# Side-chain substitutions in a minibinder for a DUF3455 protein

The target is a DUF3455 domain-containing protein from Burkholderiaceae.

Target sequence: MDAPSGTHEIKTLTATGVQVYACEYDAAHQLGWKFKSPLASLYDDRGQLTVHHFAGPTWRAGDGSAIKAKVAAQAPSPTPGAIPWLLLSVTAHSGTGLLSKVQYVRRIDTVGGTAPSTPCVKEHDKGESPYFARYVFLE

Starting binder: MSLDDFLEILMKLVPNGDDSEKVRQILEILKNSGDDSAAEVILLAFVKEVKRAEEYEEKEEDEDDS

A model of the two together, with the target as the first chain:
């Protein structure tokens, strides 16, 4: 999945954290893991924690700048068992700083993060699935 | 310490199976970054998430807080 034409990379950060799932009934009354939200820390190339990533999906930098985005495109990860690579289009900005001019985010180099391999058998059980990814922030 | 030496240490913390494979996959991605110190921080952070997730699954029945 390539960056949109005419965009420029502002920064690439490396993420580790979890994809959070909950055990819930679907419309057919079957239990299953339902994706709820990310919860991850994003590190710069020196290993310094730079951005927090959580529900929305939201990215918030330590300088107070934040974005929300929506999925615009996706592709299968080349890594087996990994969540897909994404292109996200920013829908909202707040604060001023690192993320203020970001228009797109790519999630790439994903590892893990798919629904827990343990069966979903008890409603309201929570499953946290460790994942790794890189996030490329584009202007 | 080299990333390979660090990996050997981390693999003792994550038992065999799918989680061990994820650590290996992450190492392959990070080897291309060129900064071993940053890679070690990130690999350790991932392993901590794995251990927390394992403990969480084992203790779900103990989460009945008043």
């Amino acid at each position: 999945m390539d960056a949109p034409s005419g965009t420029h990379e502002i920064k690439t950060l490396t993420a580790t954290g979890v994809q959070v799932y909950a055990c819930e009934y679907d419309a057919a009354h079957q239990l299953g893991w339902k994706f709820k939200s990310p919860l991850a820390s994003l590190y710069d190339d020196r290993g310094q924690l730079t951005v927090h990533h959580f529900a929305g999906p939201t990215w918030r930098a330590g300088d107070g700048s934040a974005i929300k985005a929506k999925v615009a495109a996706q592709a299968p990860s080349p890594t087996p068992g990994a969540i897909p690579w994404l292109l996200l289009s920013v829908t909202a900005h707040s604060g001023t700083g690192l993320l203020s001019k970001v228009q797109y985010v790519r999630r790439i180099d994903t590892v893990g993060g798919t629904a827990p391999s343990t069966p979903c058998v008890k409603e309201h059980d929570k499953g946290e699935s460790p994942y790794f990814a890189r996030y490329v922030f584009l202007e | 310490m080299s990333l390979d030496d660090f990996l050997e240490i981390l693999m003792k913390l994550v038992p065999n199976g799918d989680d061990s494979e994820k650590v290996r996959q992450i190492l392959e991605i990070l080897k291309n970054s060129g900064d071993d110190s940053a890679a070690e921080v990130i690999l350790l952070a991932f392993v901590k998430e794995v251990k927390r997730a394992e403990e969480y699954e084992e203790k779900e029945e103990d989460e009945d807080d008043s």

All structures here are models, and all effects on binding are computed estimates that no experiment has tested.

## The third helix

Round 1 makes two substitutions in the binder's third helix, F to Y at position 46 and A to Y at position 53. F46 rests against the target's P130 and Y131, and A53 against P130. Predicted binding is about unchanged, so the starting design stays. Y46 keeps both contacts, probably because it retains the aromatic ring, while Y53 lies against the target's E128.

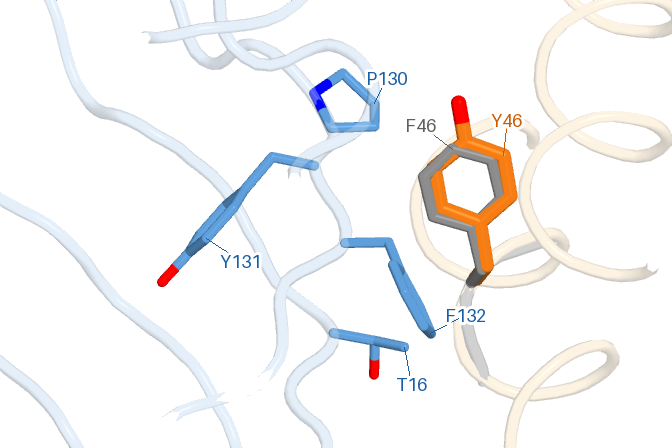
F to Y at position 46 near the target's T16, P130, Y131 and F132, with the old side chain gray, the new one orange and target residues blue. Here and below, any dashes link polar atoms that lie close in one sampled model; the description keeps to bonds found in a majority of the models.

Round 2 changes Y to R at position 56, where the tyrosine lies against the target's K126. This is predicted to improve binding, and the variant becomes the best design so far. R56 only grazes the target's E128, but a positive charge near that carboxylate plausibly helps.

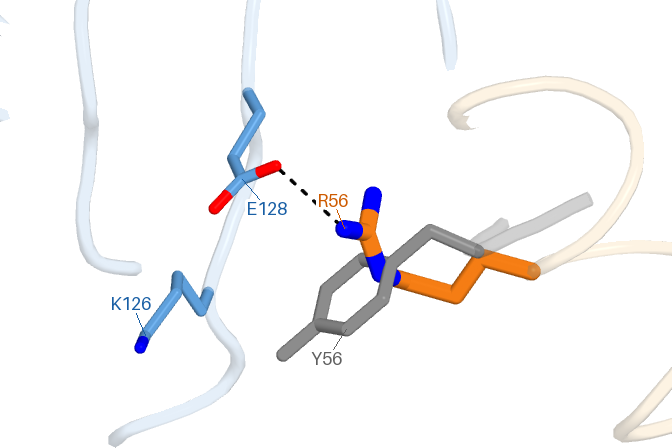
Y to R at position 56, with the target's K126 and E128.

## The second helix and its surroundings

Round 3 combines K to L at position 22, I to L at 26, F to Y at 46 and R to S at 56. K22 contacts the target's V111 and G112, I26 meets V111 and F132, F46 sits on P130 and Y131, and R56 brushes E128. The variant comes out far behind in the prediction and is discarded. The model cannot place it reliably, and no single substitution can be blamed.

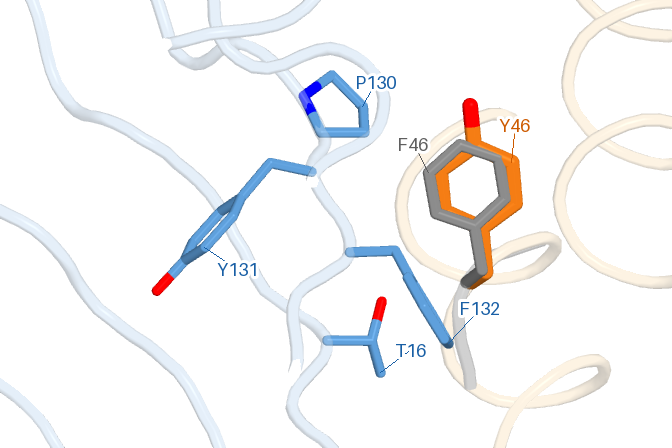
F to Y at position 46, with the target's T16, P130, Y131 and F132.

Round 4 changes V to L at position 14, a binder loop residue with no stable target contact. The substitution is predicted to be harmless but is not kept. Leucine also stays clear of the target, which likely explains the indifference.

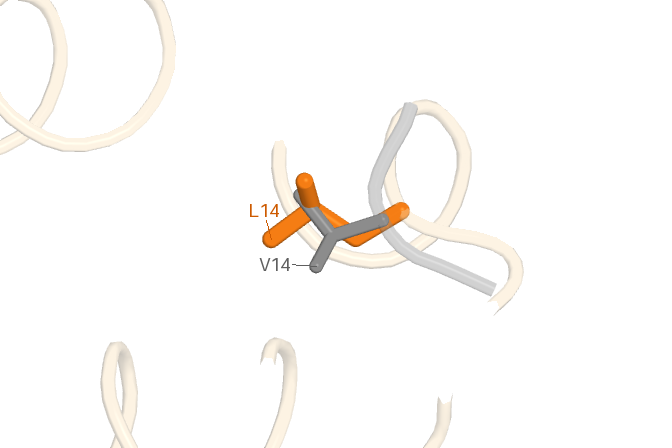
V to L at position 14 of the binder.

Round 5 changes I to T at position 29 and L to S at 30. Both original side chains cover the target's F132, and I29 also reaches D109. The modelled interaction gets much weaker, and the pair is dropped. No dependable binding arrangement emerges, possibly because smaller, polar side chains cover a phenyl ring poorly.

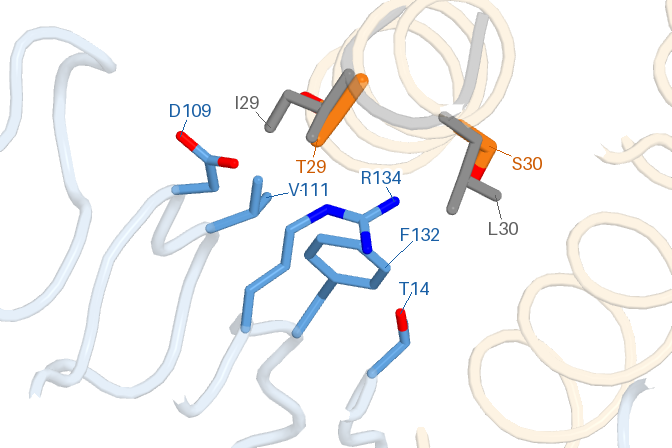
I to T at position 29 and L to S at 30, with the target's D109, V111, F132 and R134.

## The edge near the target's T118

Round 6 changes E to D at position 57, which leans on the target's T118. The prediction hardly moves, and E57 stays. The shorter aspartate just skims T118, suggesting that this contact contributes little.

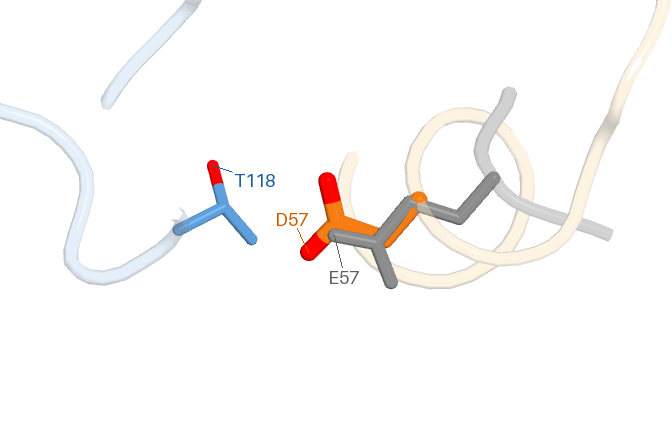
E to D at position 57, with the target's T118.

Round 7 reverses the charge beside T118, with E to K at position 57. Again the variant is level in the prediction and is not adopted. Lysine makes only a glancing contact, and a new salt bridge between the binder's D64 and the target's K122 brings no net gain. Charge at position 57 seems unimportant.

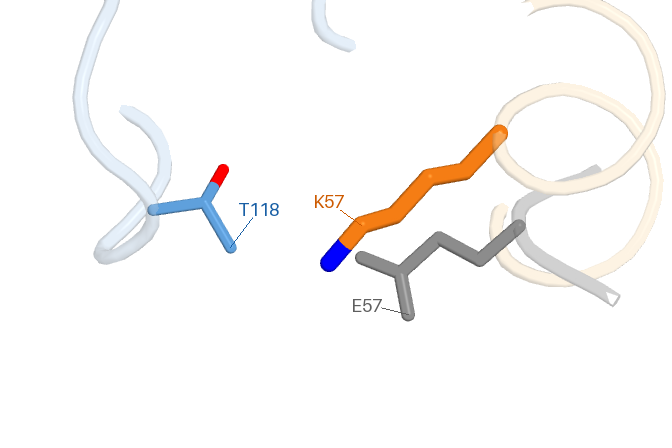
E to K at position 57, with the target's T118.

## The target's strands and flanking loops

Round 8 pairs S to R at position 37 with F to V at 46. S37 hydrogen-bonds to the backbone of the target's D45, while F46 lies on P130 and Y131. By the model, this variant is far less likely to bind, and it is set aside. Its placement is uncertain, and the loss of either the hydrogen bond or the ring could be responsible.

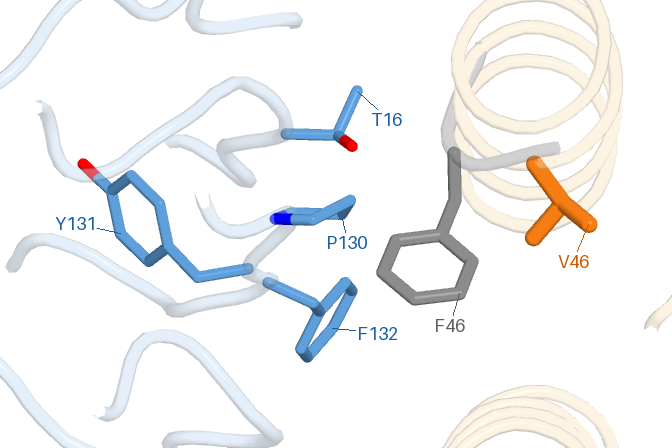
F to V at position 46 in superposed models, with the target's T16, P130, Y131 and F132.

Round 9 repeats S to R at position 37, the partner of the target's D45, alongside K to N at 22, which contacts V111 and G112. The pair is predicted to be harmless, and the best design so far stands. N22 still meets V111, whereas R37 has no lasting contact. The hydrogen bond thus appears dispensable, pointing to position 46 as the trouble in round 8.

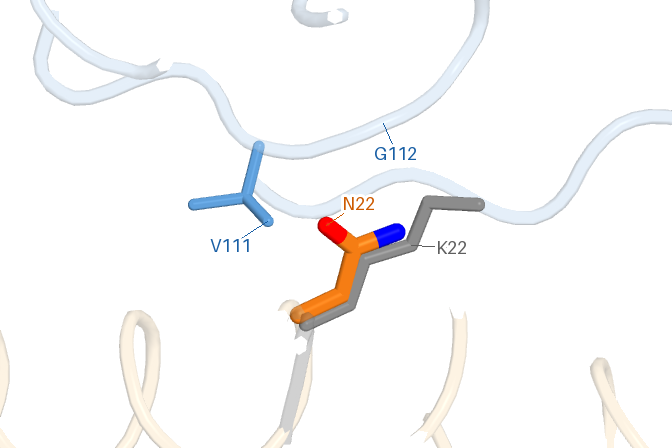
K to N at position 22, with the target's V111 and G112.

Round 10 introduces I to A at position 26, A to V at 38, E to I at 49 and A to V at 53. On the target, I26 touches V111 and F132, A38 touches D45, E49 spans G17, V18 and P130, and A53 grazes E128. The set comes out ahead in the prediction and is carried forward.

A26 retains F132, V38 adds R46, I49 covers T16, G17 and P130, and V53 settles against E128 and P130. The binder's F46 now also reaches T16 and F132, and its Q25 hydrogen-bonds to the backbone of the target's P80. Replacing a carboxylate with a hydrophobic group near P130 may help, as may closer packing, but the credit belongs to the whole set.

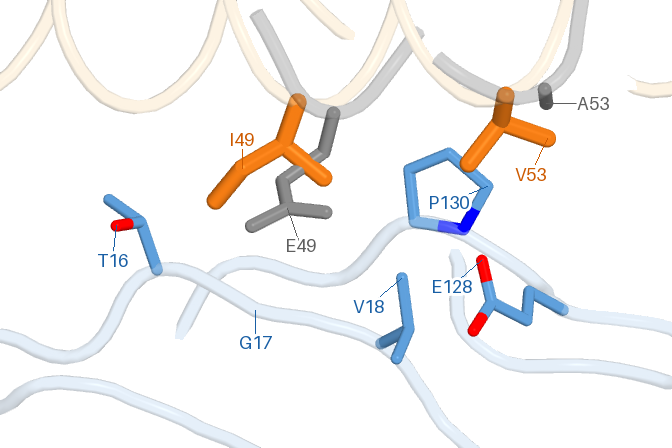
E to I at position 49 and A to V at 53, with the target's T16, G17, V18, E128 and P130.

## The surface around the target's P130 and F132

Round 11 changes A to L at position 26, I to V at 42, F to Q at 46 and V to M at 53. A26 contacts the target's F132, I42 meets T14 and Y43, F46 spans T16 and P130 through F132, and V53 meets E128 and P130. Together they are predicted to impair binding severely and are dropped. The model finds no convincing fit. A polar amide replacing the central ring is one plausible cause among several.

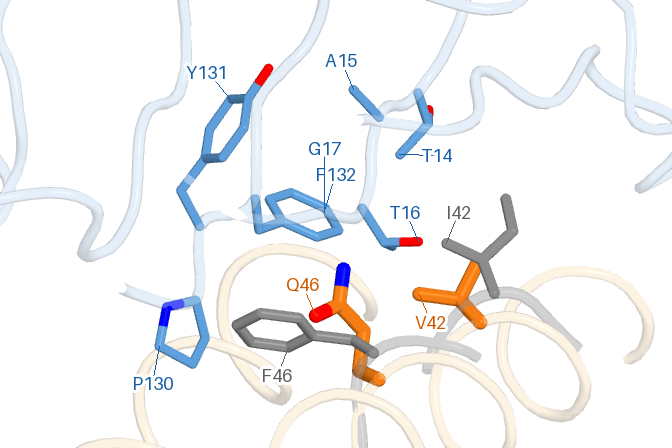
I to V at position 42 and F to Q at 46 in superposed models, with the target's T14, T16, P130, Y131 and F132.

Round 12 tries K to S at position 22, A to G at 26, I to Y at 42 and R to K at 52. The original residues respectively contact the target's V111 and G112, cover F132, meet T14 and Y43, and form a salt bridge with E128. The modelled interaction weakens sharply, so none is kept. Without a reliable complex, the cause is unclear, though glycine could loosen the helix and tyrosine could crowd the interface.

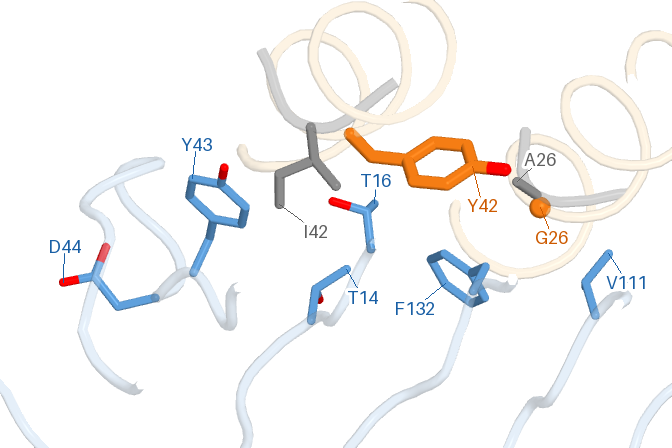
I to Y at position 42 and A to G at 26, with the target's T14, Y43, V111 and F132.

Round 13 changes F to S at position 46, I to N at 49, R to V at 56 and E to N at 57. F46 and I49 share the target's T16 and P130, R56 now forms a salt bridge with E128, and E57 touches T118. The combination is predicted to be very harmful and is abandoned. It has no well-defined position on the target, perhaps because it gives up both hydrophobic packing and a charge pair.

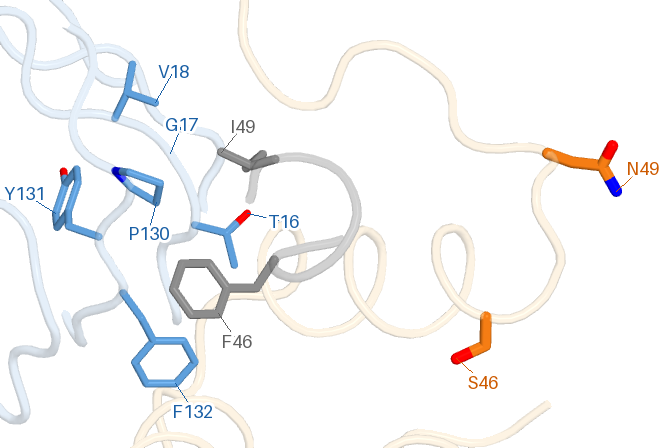
I to N at position 49 and F to S at 46 in superposed models, with the target's T16, G17, P130 and F132.

Round 14 combines Q to W at position 25, V to I at 38, F to Y at 46 and R to K at 56. Q25 engages the target's T79, P80 and V111, V38 meets D45 and R46, F46 covers the patch around P130, and R56 pairs with E128. This variant falls far behind in the prediction and is not retained. The binder shifts: W25 merely brushes P130, Y46 skims F132, and I38 and K56 have no stable contacts. Since round 1 tolerated Y46, the other substitutions or the altered surroundings probably contribute.

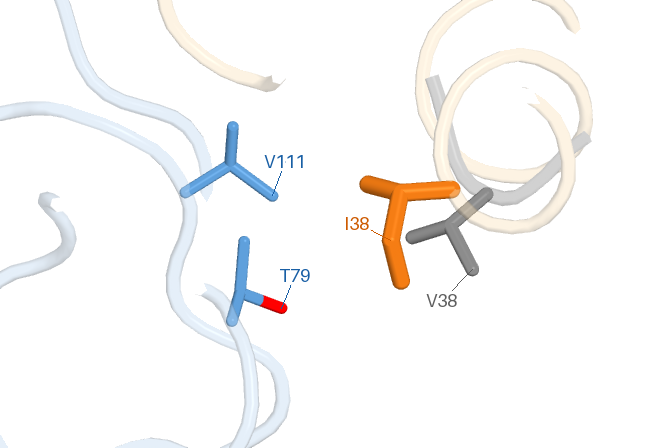
V to I at position 38 in superposed models, with the target's T79 and V111.

## The binder's loop and neighbouring helices

Round 15 changes D to R at position 18 and D to Y at 19, two loop residues without stable target contacts. The pair is predicted to be helpful and joins the best design so far. Y19 lies against the target's P130, and R18 lightly touches S117 and T118. Aromatic rings pack well on proline, and removing two negative charges may suit the region near E128, although these effects cannot be separated.

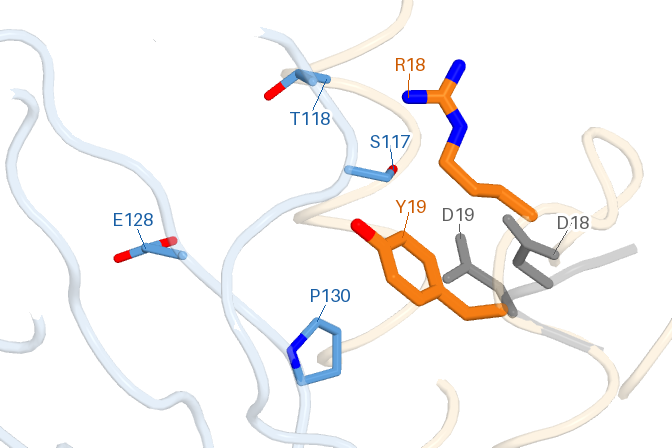
D to Y at position 19 and D to R at 18, with the target's S117, T118, E128 and P130.

Round 16 revisits K to N at position 22 and S to R at 37. K22 still contacts the target's V111 and G112, while S37 now lacks a regular partner. Predicted binding is similar, and neither is adopted. N22 keeps V111 and R37 stays unengaged, so little seems to be at stake.

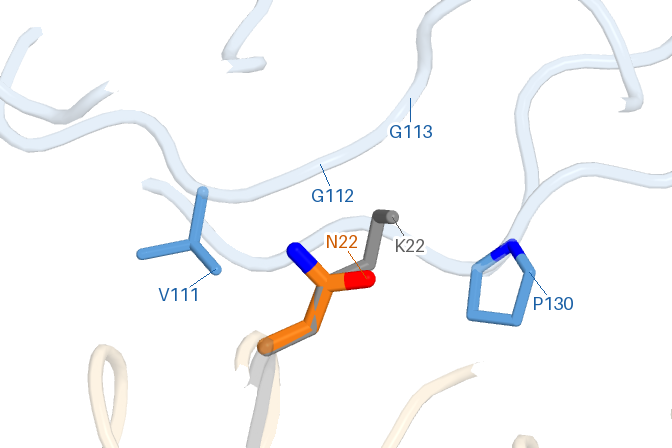
K to N at position 22, with the target's V111, G112, G113 and P130.

Round 17 changes only F to V at position 46, whose ring contacts the target's T16, P130, Y131 and F132. The model rates binding as far less likely, and F46 is retained. Valine makes no lasting contact, and the binder moves, losing the hydrogen bond from its Q25 and the salt bridge from its R52. Hydrophobicity alone is apparently insufficient without the ring's size and shape.

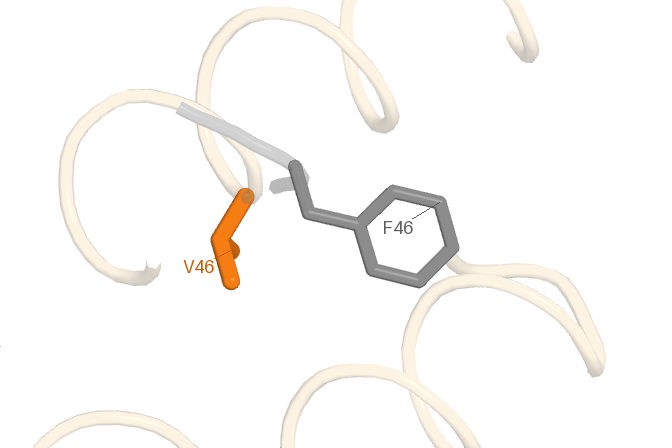
F to V at position 46 in superposed models.

## What the target asks of a binder

The best design overall comes from round 15 and carries the substitutions of rounds 2, 10 and 15. It is far ahead of the start in the prediction, with a confidently modelled interface.

Final binder: MSLDDFLEILMKLVPNGRYSEKVRQALEILKNSGDDSVAEVILLAFVKIVKRVEEREEKEEDEDDS

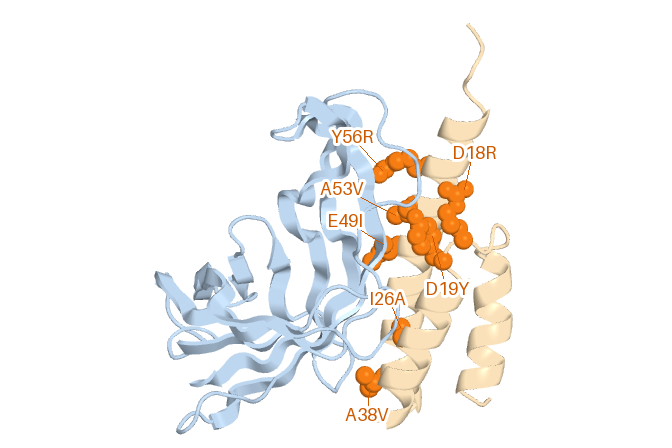
The final complex, with the target pale blue, the binder pale orange and side chains that differ from the start as orange spheres.

The predictions favor an aromatic ring at binder position 46, preferably phenylalanine, over the target's T16 and P130 through F132. Hydrophobic side chains surround it: A26, I29 and L30 on F132, I42 and A45 on Y43, I49 on T16 and G17, and Y19, V50 and V53 on P130. At the margins, the binder's R52 and R56 pair with E128, Q25 hydrogen-bonds to P80, S33 hydrogen-bonds to R134, and V38 meets D45 and R46. Much of this evidence comes from grouped substitutions or modelled contacts alone.

Binder positions 14, 22, 37 and 57 tolerate some variation. The predictions argue most directly against valine at position 46 and against making 29 and 30 small and polar together. Less certainly, they disfavor polar residues at 46 and 49, leucine or glycine at 26, and giving up the arginines that face the target's E128.